Side-chain preferences of a nanobody at a helical target site

A glutamate met by two binder arginines and a tyrosine marks this largely helical site. The target is a mycothiol-dependent maleylpyruvate isomerase metal-binding domain-containing protein from an Actinomycetes bacterium, possibly a single domain of it. All structures and outcomes here are model predictions, and experiments might disagree.

Target sequence: MEAGPRAWIAALRNSHERLAALVAQMSPAQLTNPSYASEWTTAQVLSHLGSGAELAEFSIAAALVPSGTVDREAFPAVWESWNARSPEQRAADCLTTNEARLDRLEQLSDAELAKCGWISSAPSSTRADC

Starting nanobody: QVQLQESGGGLVQAGGSLRLSCAASGRTDSIYQTGWFRQAPGKEREFVATIRFSGDRTYYTDSVKGRFTISRDNAKNTVYLQMNSLKPDDTAVYYCAALDDSDYIALFESLYDYWGQGTQVTVSS

A model of the two together, with the target as the first chain:
């Protein structure tokens, strides 16, 4: 059975809930321990996920405006901001930003999701990713 | 200035229930999140549950999920922790804590601004 865009959004929500549960049982020390990717701490992984969710909002906003584009020159400032945060703050902001992205996606109409190219593709760098 | 007062702790047998209350007073209109932490003997204080007032969204540590419920009564400036199916491992001092003038998912004690004095929960076998 083929997964539609609502099924993908629901799967993202489930993944977010699992992430929140994992973070909720971590000690502060565990945030600075090496992650699955041996060069990164858990806090750095959470920064990567959270900044990605924040940058995804640029794509959603651009997709909902005629002739909208994504200003990728703003991306380094987003990354610098996340890099300045404490491990505990990165965890909090990651969960918060990711939940806001999910809330946004869950509120989009089918017509708005179609503008994002959701139905026609896997995630792609050439469309406004939702 | 915000003051937090816990109540409802005590001694209970395994399988029993308790409800903890965290009453807030002072300048409470800037409080957007209240949570519970606990410290068992010989252990570091750990996150238990929190409620974000925006949407009353709740987050729990895995060991209490399904057994504990955090809720709030906005009219009374009080947050509750309903603890069901209590186990000896739940024995701890329980602290409520509040997040001032911020709206992010805070799961670590270092992020909380105001703290109660704690209430003892003891679960006997």
């Amino acid at each position: 059975m083929e997964a539609g865009p609502r099924a993908w959004i629901a799967a993202l929500r489930n993944s977010h809930e699992r992430l929140a549960a994992l973070v909720a049982q971590m000690s502060p020390a565990q945030l600075t321990n090496p992650s699955y990717a041996s060069e990164w701490t858990t806090a750095q992984v959470l920064s990567h996920l959270g900044s990605g969710a924040e940058l995804a909002e640029f794509s959603i906003a651009a997709a909902l405006v005629p002739s909208g584009t994504v200003d990728r020159e703003a991306f380094p400032a987003v990354w610098e901001s996340w890099n300045a945060r404490s491990p505990e703050q990165r965890a909090a902001d990651c969960l918060t930003t990711n939940e806001a992205r999910l809330d946004r996606l869950e509120q989009l109409s089918d017509a708005e999701l179609a503008k994002c190219g959701w139905i026609s593709s896997a995630p792609s760098s050439t469309r406004a990713d939702c | 200035q915000v003051q937090l007062q816990e109540s409802g702790g005590g001694l209970v047998q395994a399988g029993g229930s308790l409800r903890l209350s965290c009453a807030a007073s002072g300048r409470t209109d800037s409080i957007y999140q209240t949570g519970w932490f606990r410290q068992a003997p010989g252990k570091e204080r750990e996150f238990v549950a929190t409620i974000r007032f925006s949407g009353d969204r709740t987050y729990y540590t895995d060991s209490v999920k399904g057994r504990f419920t955090i809720s709030r009564d906005n009219a009374k400036n009080t947050v509750y922790l309903q603890m069901n199916s209590l186990k000896p491992d739940d024995t701890a001092v329980y602290y409520c804590a509040a997040l001032d003038d911020s709206d992010y998912i805070a799961l670590f004690e270092s992020l909380y601004d105001y703290w109660g004095q704690g209430t003892q929960v003891t679960v006997s076998s």

Numbering runs sequentially along each chain, without an antibody scheme. The glutamate is target E99, approached by R52, R57 and Y59 of the binder's CDR2 loop, while CDR3 lies across two target segments, V23 to L31 and E88 to E99.

In the first candidate, R57→P/I105→F/L107→E, predicted binding is, in short, far worse. Originally, R57 forms salt bridges with target E99 and D103, while I105 and L107 both rest against target L95. No reliable pose emerges; losing a positive charge and placing a carboxylate on a nonpolar surface may both contribute.

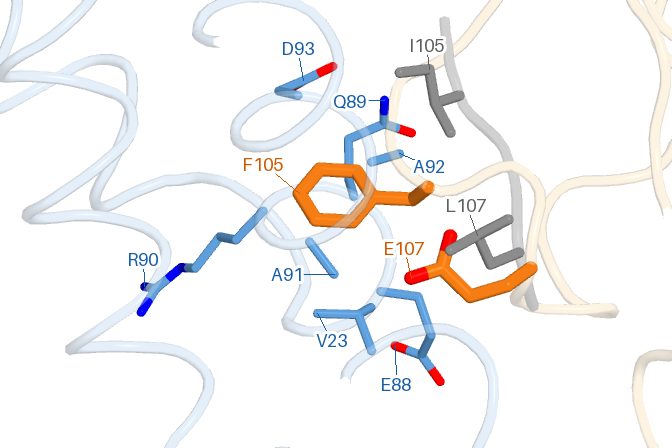
I105→F/L107→E overlaid on the earlier pose, with old side chains gray, new ones orange, and target residues including V23 and A92 blue. Each close-up shows one of several predicted models, with close polar atoms joined by dashes; the text follows the consensus of the predictions, so the two can differ.

When L107→V alone enters the starting design, predicted binding declines sharply. Leucine reaches target V23, A24 and L95, whereas the variant cannot be placed with confidence. In this setting, valine may be too short to cover the patch.

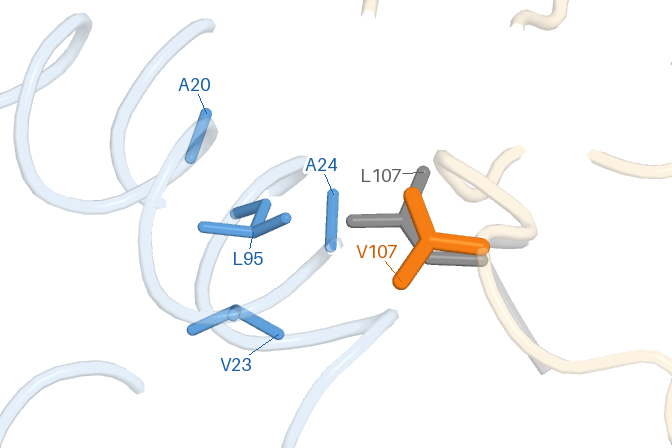
L107→V beside target A20, V23, A24 and L95.

Under A106→M, interaction is expected to be strongly disfavoured. The alanine only grazes target A92, so methionine may lack room, although there is no dependable structure to confirm this.

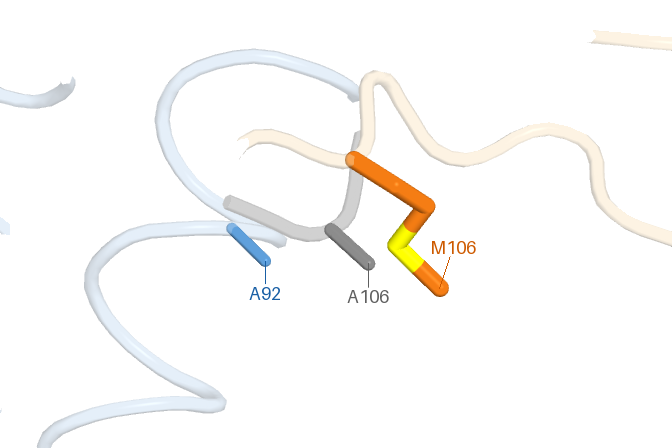
A106→M beside target A92.

The modelled consequence of S54→I/L99→T/L107→I is greatly weakened binding, with no settled pose. Of these binder residues, only L107 has steady target contacts beforehand. Isoleucine's different branching may fit poorly there, but the other swaps could also disturb the loops.

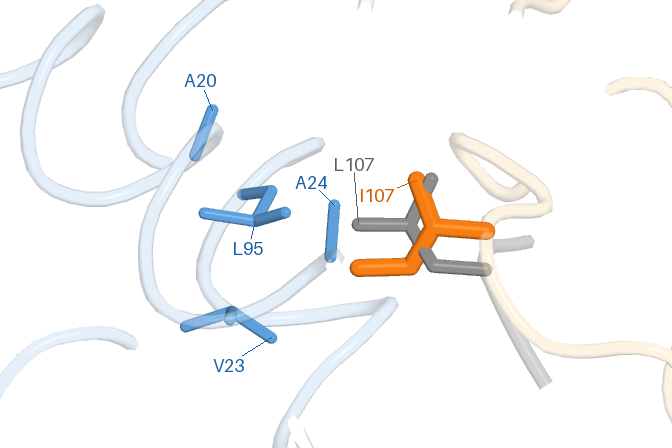
L107→I beside target A20, V23, A24 and L95.

For binder D103→S, the computed verdict is much worse. The aspartate merely brushes target T96 and the variant's placement is uncertain, so contacts do not explain the loss.

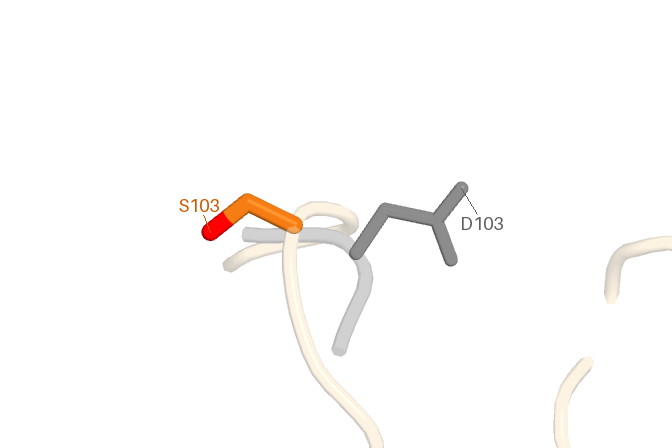
Binder D103→S, with no target residue near enough to draw.

With R57→D introduced, predicted binding falls steeply. Although near target R13, the arginine pairs with target E99 and D103. Aspartate yields no trustworthy pose, probably because it turns that attraction into repulsion.

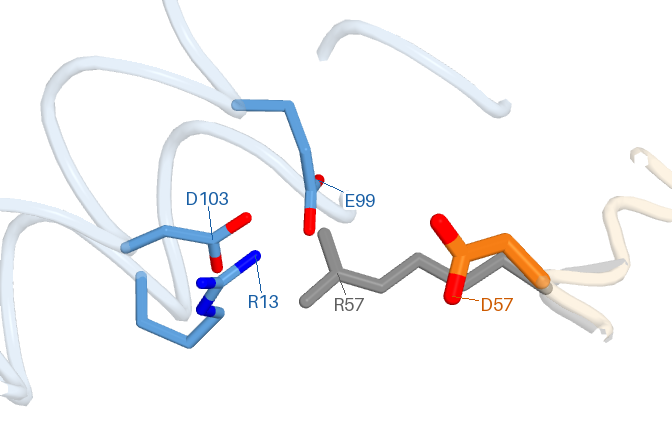
R57→D with target R13, E99 and D103.

Under Y59→L/I105→Y/L107→V, interaction is predicted to be favoured, and this becomes the best design so far. Binder position 59 trades its hydrogen bond to target E99 for nonpolar contact with A20 and A24. Y105 keeps isoleucine's packing on target L95, T96 and E99 and its backbone hydrogen bond to T96, while adding a hydrogen bond to E99. V107 only skims target V23, which binder F108 no longer packs against. Since V107 alone is harmful, one or both accompanying swaps apparently compensate.

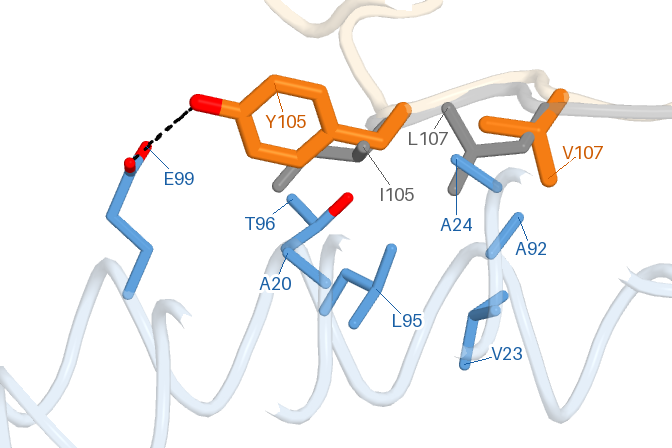
I105→Y/L107→V among target V23, A24, L95, T96 and E99.

The consequence of Q33→S is stronger predicted binding, and the swap is kept. Neither CDR1 side chain steadily touches the target, but binder F108 gains contact with target A91. The smaller residue may let CDR3 settle differently.

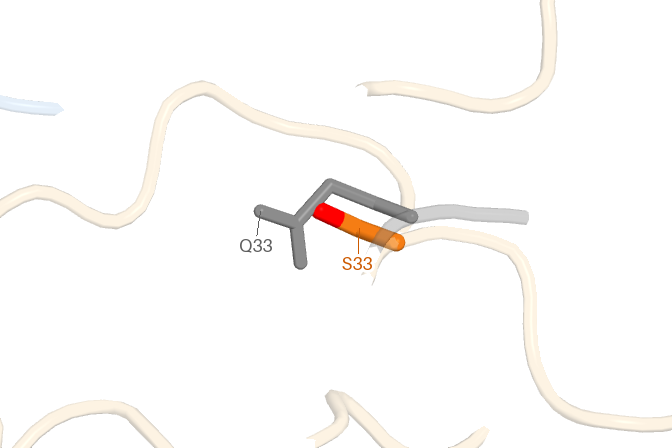
Q33→S, with no target residue within drawing range.

The prediction for Y105→F/A106→S/S110→P comes down to two words: far worse. Phenylalanine lacks the hydroxyl that Y105 offers target E99, while A106 and S110 start with only glancing contacts. Proline could also distort the loop, but without a reliable pose the cause stays open.

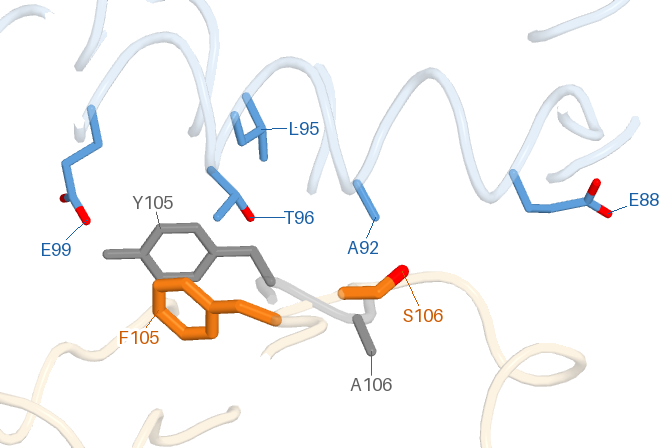
Y105→F/A106→S overlaid on the earlier pose, near target A92, T96 and E99.

When S54→N enters the best design so far, predicted binding holds about steady, and the swap is not retained. Neither residue engages the target consistently. Binder R57 loses its proximity to target R13, without evident benefit.

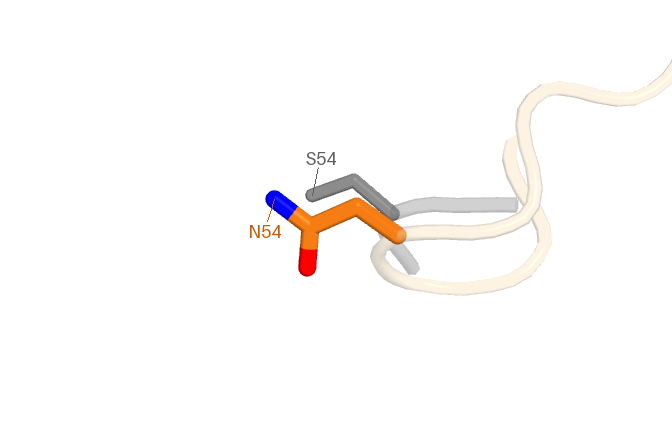
S54→N, with no target residue close enough to show.

Under Y104→H/Y105→L/V107→T/F108→T, modelled interaction is heavily disfavoured. Beforehand, Y104 hydrogen-bonds to target Q89, Y105 to target E99, and F108 nestles among target V23, M26, P28, L31, E88 and A91. Shrinking these aromatic side chains together plausibly removes too much packing, and no convincing pose remains.

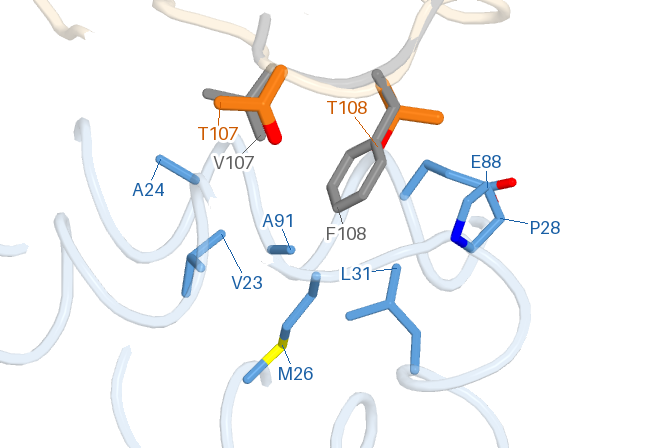
F108→T/V107→T overlaid on the earlier pose, near target V23, P28, L31 and A91.

The expected result of R52→K/L59→F/S110→A/L111→V is much weaker binding, with the pose unresolved. Lysine may not reproduce R52's salt bridge to target E99, phenylalanine may crowd target A20 and A24, and valine may fall short of target E88 and Q89. These possibilities cannot be separated.

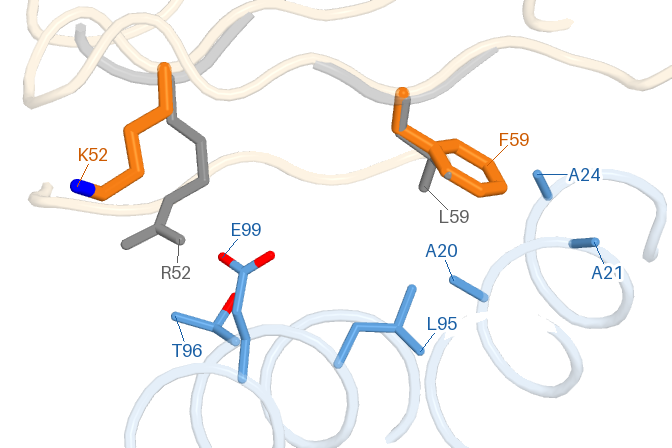
L59→F/R52→K overlaid on the earlier pose, near target A20, A24 and E99.

Summed up in a word, the prediction for T34→M/L99→N/S102→R/Y104→T is better, and all four swaps carry forward. Where S102 has no steady partner, R102 lies against target Q89 and forms a salt bridge with D93, despite the nearby positive charge of target R85. T104 gives up tyrosine's contacts with target Q89 and T96, stays against A92, and hydrogen-bonds to D93 and the backbone of A92 and D93. This polar network is a plausible source of the gain, though binder M34 and N99, which lack steady contacts, could act indirectly.

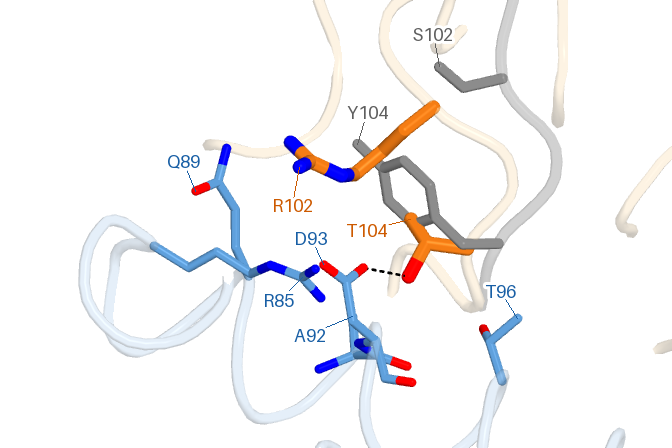
Y104→T/S102→R with target R85, Q89, A92, D93 and T96.

When D101→N/D103→Y/T104→S is introduced into that binder, computed binding drops markedly. Y103 now meets target A92, and N101 has no steady partner. S104 bonds to target T96 instead of A92 and D93, while binder R102 loses its salt bridge and Y105 its backbone hydrogen bond. New contacts, including those at target V23 and Q25, apparently cannot repay these losses.

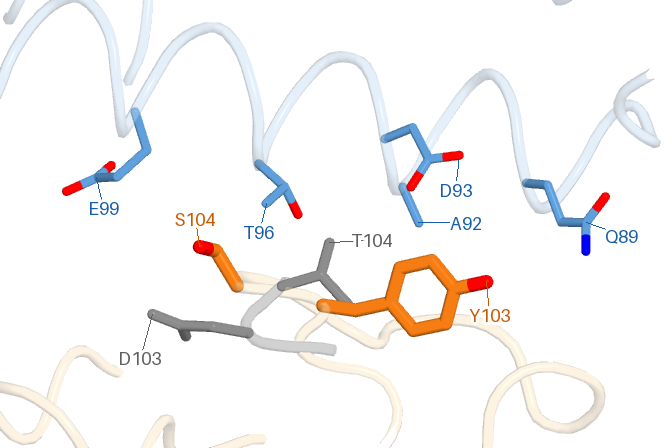
T104→S/D103→Y near target A92, D93 and T96, with the old binder overlaid on the new pose.

Under R52→W/R102→N/Y105→L/S110→Y, interaction is predicted to be strongly disfavoured. The swaps remove the charges paired with target E99 and D93, along with Y105's hydroxyl, and add bulk near target E88. Lost polar pairing is a reasonable explanation, although no secure pose is available.

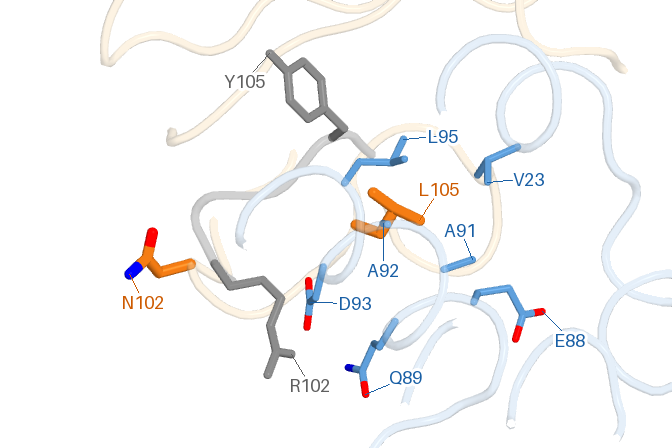
Y105→L/R102→N overlaid on the earlier pose, near target Q89, D93 and L95.

The consequence of L59→Y/D101→G/T104→I/Y105→I is weakened predicted binding. Y59 regains target E99 but leaves A20 and A24, and G101 loses a faint contact with target Q89. I105 preserves the packing and backbone bond but not the hydrogen bond to target E99. I104 hardly reaches target A92 and D93, so the loss of threonine's hydrogen bonds may contribute.

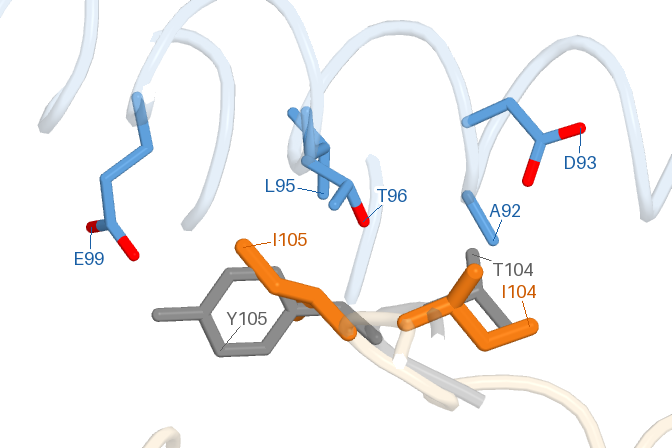
Y105→I/T104→I with target A92, D93, L95, T96 and E99.

The best design overall carries Q33→S/T34→M/Y59→L/L99→N/S102→R/Y104→T/I105→Y/L107→V. It is predicted to bind far better than the start, with a confidently modelled interface.

Final sequence: QVQLQESGGGLVQAGGSLRLSCAASGRTDSIYSMGWFRQAPGKEREFVATIRFSGDRTLYTDSVKGRFTISRDNAKNTVYLQMNSLKPDDTAVYYCAANDDRDTYAVFESLYDYWGQGTQVTVSS

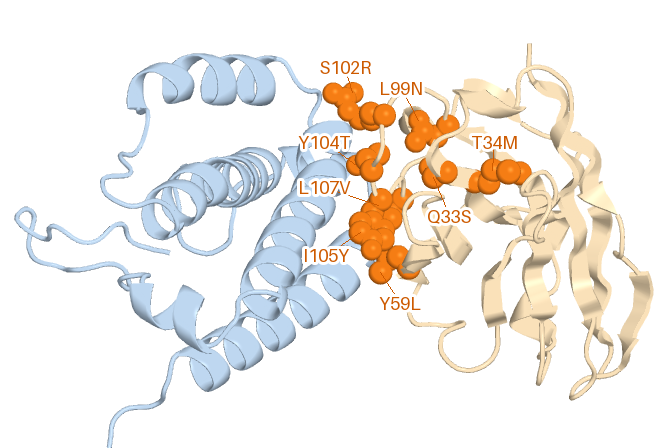
The final complex, with the target pale blue, the binder pale orange, and changed side chains as orange spheres.

The predictions favour a binder that answers the target's acidic residues: arginines at binder positions 52 and 57 for target E99 and D103, tyrosine at 105 to pack along the helix and bond to E99, and arginine at 102 with threonine at 104 for target D93. Nonpolar side chains complete the interface, with binder F47, L59 and V107 around target A24, F108 among target V23, P28, L31 and A91, and L111 against target E88 and Q89. Serine is favoured at binder position 33, despite lacking steady contact.

Most of these preferences rest on grouped swaps or modelled contacts. The clearest things to avoid come from single swaps in the starting binder: aspartate at 57, methionine at 106, serine in place of D103, and valine at 107 without its accompanying changes.